The starting design is a 64-residue minibinder that lays two helices against its target, a hydantoin racemase from Actinomycetes. Every structure and binding effect described here is computed, not measured.

Target sequence: MRADDGHLLIVNPNTNAATTRLLETVARQQLEGTHLAVRGVTVDEGPRMIVEPAALDASVSYVVERTRRAVTEQTRGVIVGAIGDPGVDELRRLYDIPVIGIGEASVRAAAEGGRRFGMATSTGLLSLRLEQLVARHSAAGRFTGIRFTPTLADDLAADPEQQFVELQRAVHDSAVFDGAEAVIIGGGPLSESARRIAAASSVPIIEPVPSAIARLLAYSAA

Starting design: MTVLELSIEAFDARFDRDTRKIEKAIERVKKTGSEDDIKNLAAALWDFYRISEAMEVQLKKALY

Predicted structure:
């Protein structure tokens, strides 16, 4: 299929188109050296940032509807770009192509080799959903817990330096005090902070979109 | 399993972990009291507050 390589569809479950472009940029970087294109799409409804359970639940139908309109015969896989994986189960029932949530991909990448792992994120009200995600996709006893930024996700979106400082502290606490041997940065919009943190981190930093791309490419190699 | 049942299981599973983190953080502040130890205790307390808030949201949904 190299002559007709197709594309990966990245579905952003919130309404912030700038986030969609960020996810596309990160995905394209991970696909360098392949012939797969990336198409990012933004859902039509919902908040600009999913920070609590009701919004995550509501996004399931928005993700499914937007994906249905965007999928073509050239679509080789779908990535759902929110760490709660909204709509992944539903889409897997509808389509034969791979559907990958960045949440599942992150947890599986972090847990590799049976190591202990943690998560740093800005979405405290989602904490129980994130615990459920981790429990679903990893062995019991390996998760060291979630460390949260003190400042709310909406306020950090407007302040990239504060976002970096607070996430870096959360990563430090996870590695030093919780014993994490790898730390997930729990959100696609946090990608710039994640890259800066990874440059100085003593433990592997698990980025959600790169993890999802790696998982999808593993399907293709099989 | 219902959403509530899964939420309770998630909260229960982390309860021991989170309270042990707080206990260890308190012990470190008592022993050394470094700036790093104090920040860790503050973060552990704040994180537990955030999870309790998240659980309250789920319980309120079950009552409707």
């Amino acid at each position: 299929m190299r002559a007709d390589d197709g594309h990966l569809l990245i579905v952003n479950p919130n309404t912030n188109a700038a986030t969609t472009r960020l996810l596309e940029t990160v995905a394209r970087q991970q696909l360098e050296g392949t012939h797969l294109a990336v198409r990012g799409v933004t859902v039509d409804e919902g908040p600009r940032m999913i920070v609590e359970p009701a919004a995550l639940d509501a996004s399931v139908s928005y993700v499914v509807e937007r994906t249905r309109r965007a999928v073509t015969e050239q679509t080789r896989g779908v990535i759902v770009g929110a760490i709660g994986d909204p709509g992944v189960d539903e889409l897997r029932r509808l389509y034969d192509i791979p559907v990958i949530g960045i949440g599942e991909a992150s947890v599986r990448a972090a847990a590799e080799g049976g190591r202990r792992f943690g998560m740093a994120t800005s979405t405290g009200l989602l904490s129980l959903r994130l615990e459920q995600l981790v429990a679903r996709h990893s062995a019991a006893g390996r998760f060291t817990g979630i460390r949260f930024t003190p400042t709310l996700a909406d306020d950090l979106a407007a302040d990239p330096e504060q976002q970096f400082v607070e996430l870096q502290r959360a990563v430090h606490d996870s590695a030093v005090f919780d014993g994490a041997e790898a730390v997930i940065i729990g959100g696609g919009p946090l990608s710039e902070s994640a890259r800066r943190i990874a440059a100085a981190s003593s433990v592997p930093i698990i980025e959600p979109v790169p993890s999802a791309i790696a998982r999808l490419l593993a399907y293709s190699a099989a | 399993m219902t959403v509530l049942e899964l939420s309770i299981e998630a909260f229960d599973a982390r309860f021991d972990r989170d309270t042990r983190k707080i206990e260890k953080a308190i012990e470190r502040v008592k022993k050394t009291g470094s700036e790093d130890d104090i920040k860790n205790l503050a973060a552990a307390l704040w994180d537990f507050y955030r999870i309790s808030e998240a659980m309250e949201v789920q319980l309120k949904k079950a009552l409707y």

On binder helix 1, Arg14 and Arg17 form salt bridges with target Glu131, and Lys21 pairs with target Asp178. Helix 2 runs from target Arg169 and Phe177, past the strand carrying Arg147 and Phe148, to a nonpolar patch at Leu125 and Leu128. Each trial makes one substitution in the running best, initially this design.

Trial 1 tests A54K, and the predicted result is poorer binding. Binder Ala54, on helix 2, rests against target Leu125 and Leu128. The lysine variant cannot be placed reliably, so its contacts are unknown, but a long, charged side chain probably suits these leucines less well than a methyl group does. Ala54 stays.

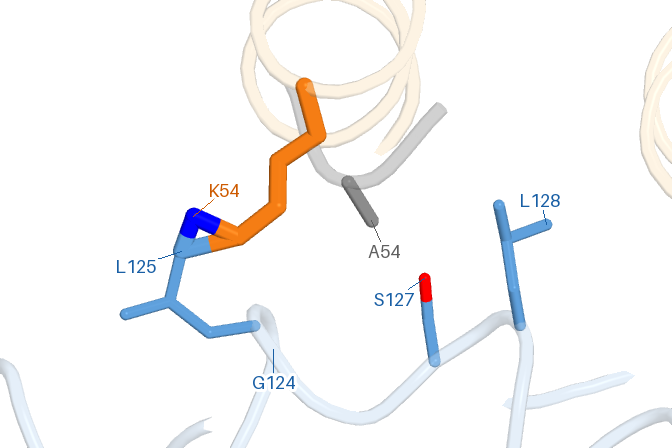
A54K is shown beside target Leu125 and Leu128, with the old side chain gray, the new one orange and target residues blue. The close-ups each come from a single predicted structure, whose polar contacts are dashed; the text counts only contacts that most of the models share.

In the R50M variant of trial 2, the binder's predicted hold on the target is stronger. Binder Arg50, on helix 2, only grazes the surface, whereas methionine settles against target Gly124 and Phe148. Binder Trp46 also gains contact with target Phe148 and Leu152 and a hydrogen bond to the Thr149 backbone. A shorter, uncharged side chain may fit this largely nonpolar site better and let the tryptophan seat beside it. R50M is carried forward.

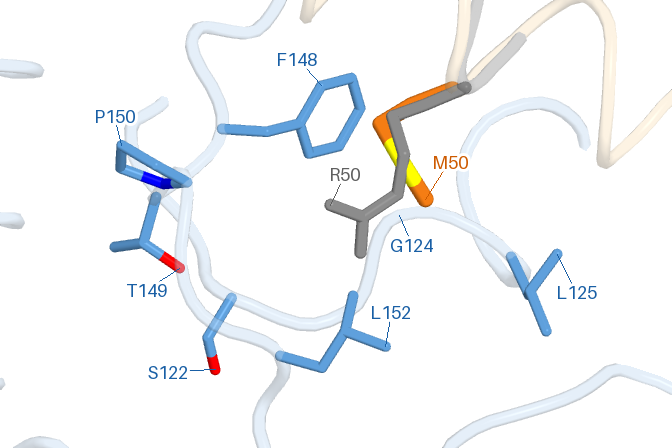
R50M is shown with target Gly124, Phe148, Thr149 and Leu152.

Trial 3 repeats A54K, now alongside Met50, and it appears to impair modelled binding severely. Lysine again replaces the alanine lying against target Leu125 and Leu128, and again no dependable arrangement of the complex emerges. A loss in both backgrounds suggests that the site has little tolerance for added length or charge. Alanine is kept.

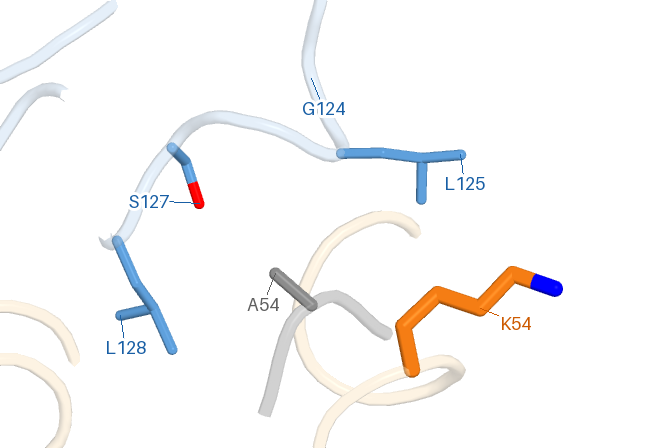
A54K is shown with target Gly124, Leu125, Ser127 and Leu128.

In trial 4, N40D is predicted to render the binder far less potent at binding than the running best. Binder Asn40, on helix 2, hydrogen-bonds to target Arg147 and lies against Phe177. Aspartate has nearly the same shape but brings a negative charge near target Asp173, which may outweigh any attraction to Arg147. The variant's placement is too uncertain to confirm this, and Asn40 remains.

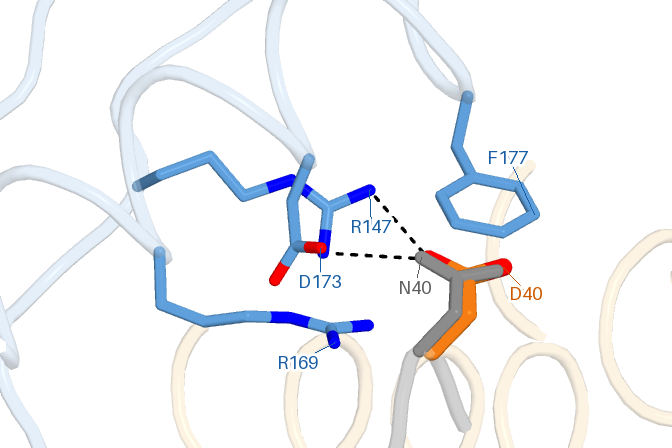
N40D is shown among target Arg147, Arg169, Asp173 and Phe177.

For A44F, in trial 5, the computed outcome is poorer binding. Alanine and phenylalanine at this helix 2 position both merely brush target Arg147. Binder Arg14 gains contact with target Phe148, but binder Asp47 loses its salt bridge to Arg147 and its hydrogen bond to the Phe148 backbone. The ring seems to disturb a neighbor's polar contacts while adding little itself, and it is dropped.

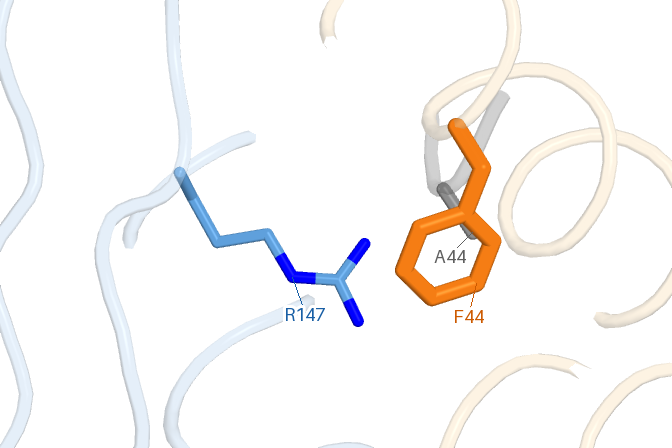
A44F is shown next to target Arg147.

With N40E, in trial 6, the modelled hold on the target is much weaker. Glutamate replaces the amide that engages target Arg147 and Phe177, and the resulting complex is too uncertain to read. Both acids fare badly despite their different lengths, which points to charge, or loss of the amide, as the likely cause. Asn40 is retained.

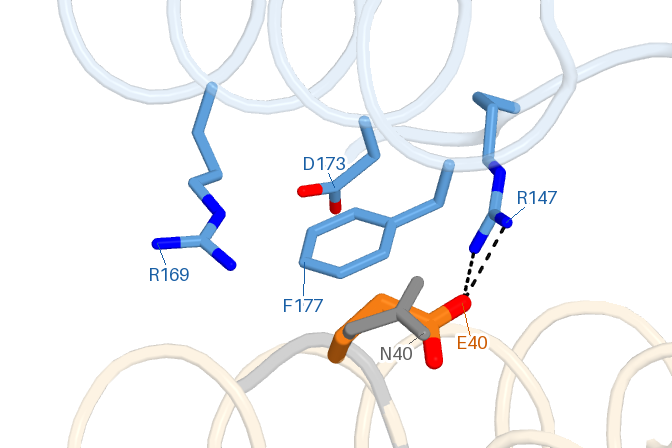
N40E is shown with target Arg147, Asp173 and Phe177.

K21H, in trial 7, appears to impair predicted binding greatly. Binder Lys21 bridges to target Asp178 and hydrogen-bonds to the Thr144 backbone, despite the like charge of target Arg147 nearby. Histidine is shorter and mostly neutral, so it probably cannot serve both partners, although the variant has no trustworthy binding geometry to inspect. Lysine stays.

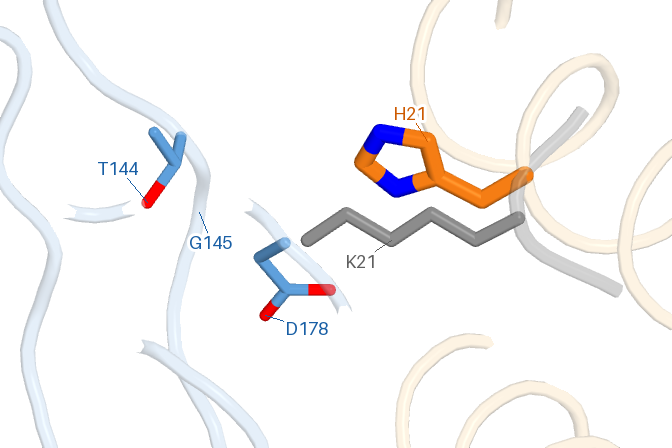
K21H is shown with target Thr144, Gly145 and Asp178.

In trial 8, D36F is expected to leave the binder far less able to bind than the running best. Binder Asp36, early in helix 2, forms a salt bridge with target Arg169, hydrogen-bonds to His172 and touches Phe177. The variant cannot be positioned with confidence, but a phenyl ring offers neither the charge nor the side-chain hydrogen bonding, which plausibly explains the loss. Asp36 is kept.

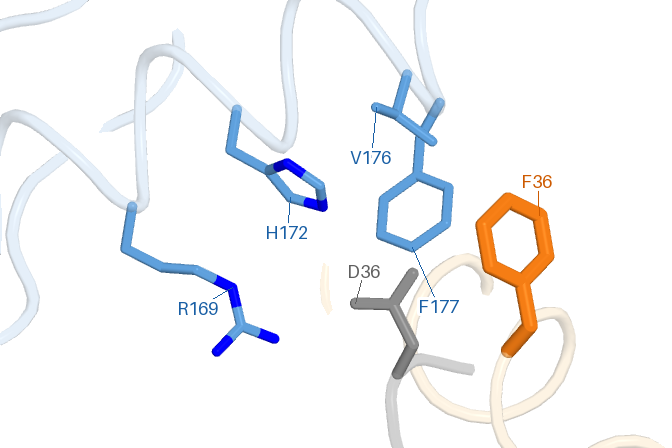
D36F is shown with target Arg169, His172, Val176 and Phe177.

The predicted result of I51V, in trial 9, is improved binding. Valine touches target Ser127 and Leu128 from helix 2 just as isoleucine does, and neighboring binder Met50 now also reaches target Leu152. Removing one carbon may let the helix sit more closely while preserving nonpolar contact. I51V joins R50M in the running best.

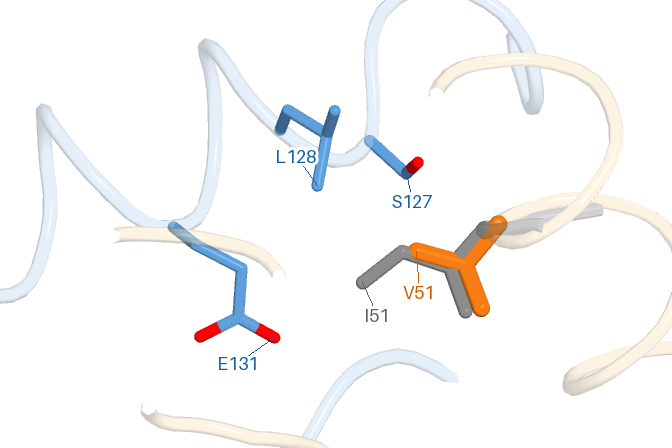
I51V is shown with target Ser127, Leu128 and Glu131.

In the F11V variant of trial 10, the computed hold on the target is weaker. Binder Phe11, on helix 1, leans on target Leu128, while valine makes no lasting contact. Binder Leu6 and Ala10 also disengage from target Gln132. Binder Gln58 picks up Leu128, but binder Lys61 approaches the like-charged target Arg129. The ring's reach probably helps anchor this end of helix 1, and Phe11 remains.

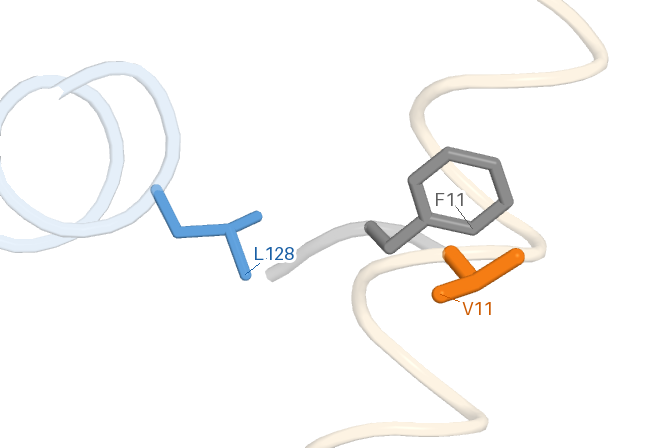
F11V is shown beside target Leu128.

W46Y, in trial 11, appears to impair modelled binding sharply. On helix 2, tyrosine keeps the tryptophan's contacts with target Phe148 and Pro150 but loses Leu152 and the hydrogen bond to the Thr149 backbone. Binder Met50 and Val51 also lose touch with target Leu152 and Ser127, respectively. The site seems to need the indole's broad face and ring NH, so Trp46 stays.

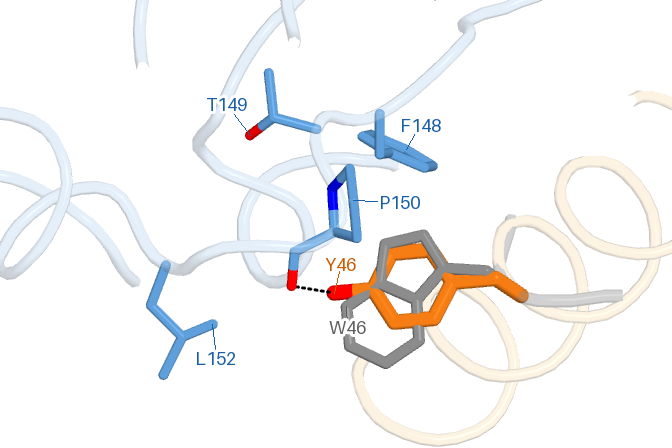
W46Y is shown with target Phe148, Thr149, Pro150 and Leu152.

In trial 12, V3Q is predicted to make the design a more potent binder than the running best. Binder Val3, near the start of helix 1, scarcely reaches target Arg129. Glutamine lies against that arginine and hydrogen-bonds to both it and target Gln132. These polar contacts apparently outweigh the loss of those from binder Leu6 and Ala10 to Gln132 and from binder Met50 to target Leu152. V3Q is carried forward.

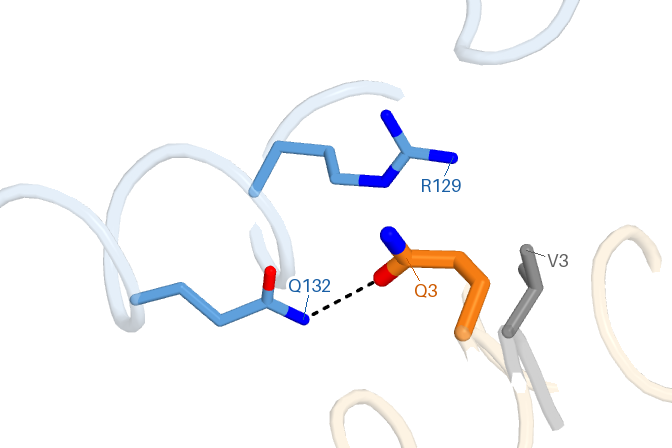
V3Q is shown with target Arg129 and Gln132.

For S7Y, in trial 13, the prediction is much poorer binding. Binder Ser7, on helix 1, only skims target Leu128 and Gln132. Tyrosine presses on target Leu128 and Arg129 and hydrogen-bonds to the latter, while binder Val51 loses Leu128. Crowding is possible, but the contacts do not explain so large a loss. Serine is retained.

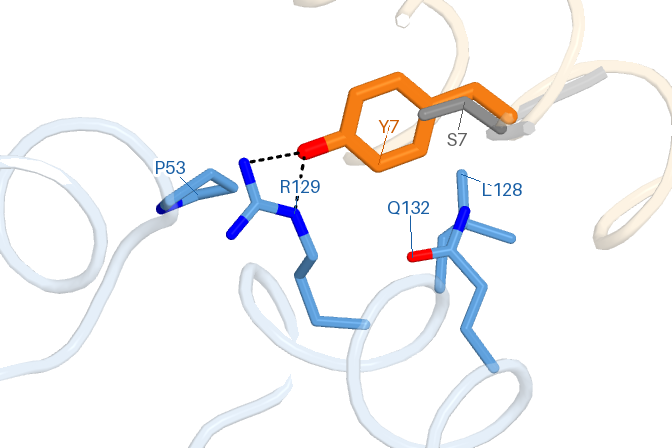
S7Y is shown with target Pro53, Leu128, Arg129 and Gln132.

With K39V, in trial 14, the binder's predicted grip is far weaker. Binder Lys39, on helix 2, lies against target Arg169 despite their shared positive charge. Valine keeps the contact and removes the repulsion, and the only contact lost elsewhere is between binder Arg17 and target Thr144. These changes leave the outcome largely unexplained. Lys39 stays.

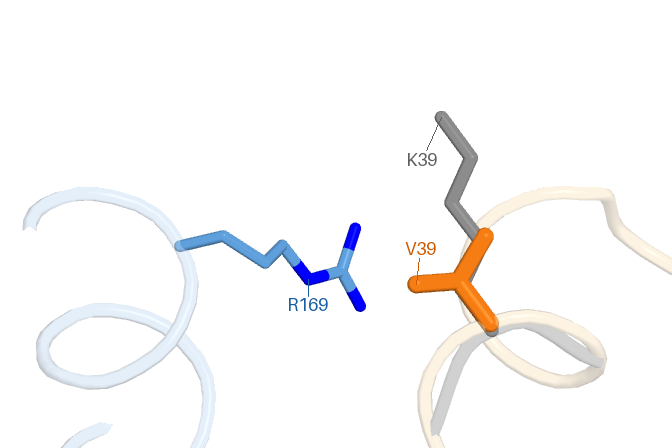
K39V is shown next to target Arg169.

R14M, in trial 15, appears to improve computed binding greatly. Binder Arg14 forms a salt bridge with target Glu131, whereas methionine lies across Ser127, Leu128 and Glu131. Binder Ala10 gains contact with Glu131 and binder Arg17 with target Phe143, although binder Val51 loses Leu128. Since Arg17 still pairs with Glu131, nonpolar coverage is probably worth more here than a second salt bridge. R14M is kept.

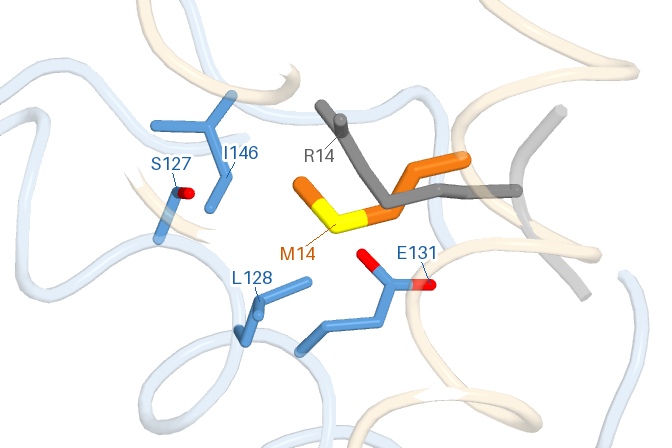
R14M is shown with target Ser127, Leu128, Glu131 and Ile146.

The best design overall is V3Q/R14M/R50M/I51V. Its interface is modelled with confidence, and it is predicted to bind far better than the starting design.

Final design: MTQLELSIEAFDAMFDRDTRKIEKAIERVKKTGSEDDIKNLAAALWDFYMVSEAMEVQLKKALY

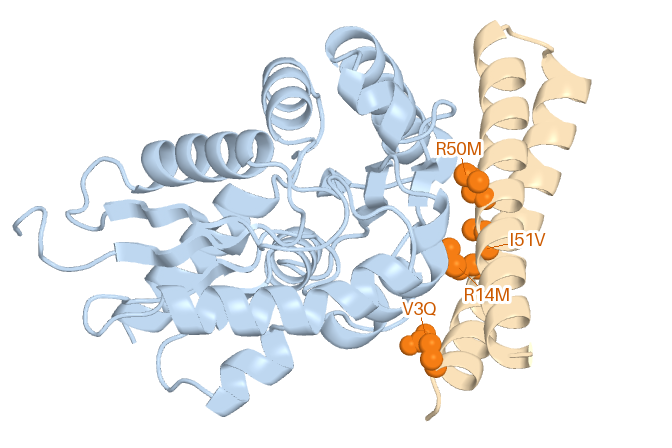
The final complex is shown with the target pale blue, the binder pale orange and the side chains that differ from the start as orange spheres.

Against this target, the predictions favor nonpolar side chains of well-matched size over the surface spanning Gly124, Leu125, Leu128 and Phe148. On the binder, that means methionine rather than arginine at 14 and 50, phenylalanine at 11, valine at 51 and alanine at 54. Tryptophan at 46 combines this coverage with a hydrogen bond to the target backbone.

Around that surface they favor specific polar pairs: binder Gln3 with target Gln132 and, in the same order, Arg17 with Glu131, Lys21 with Asp178, Asp36 with Arg169 and His172, and Asn40 and Asp47 with Arg147. They disfavor acids at binder position 40, lysine at 54, histidine at 21, smaller replacements at 11 and 46, and aromatic rings at 7, 36 and 44. They also prefer lysine to valine at 39, so a like charge nearby is not sufficient reason to replace a residue.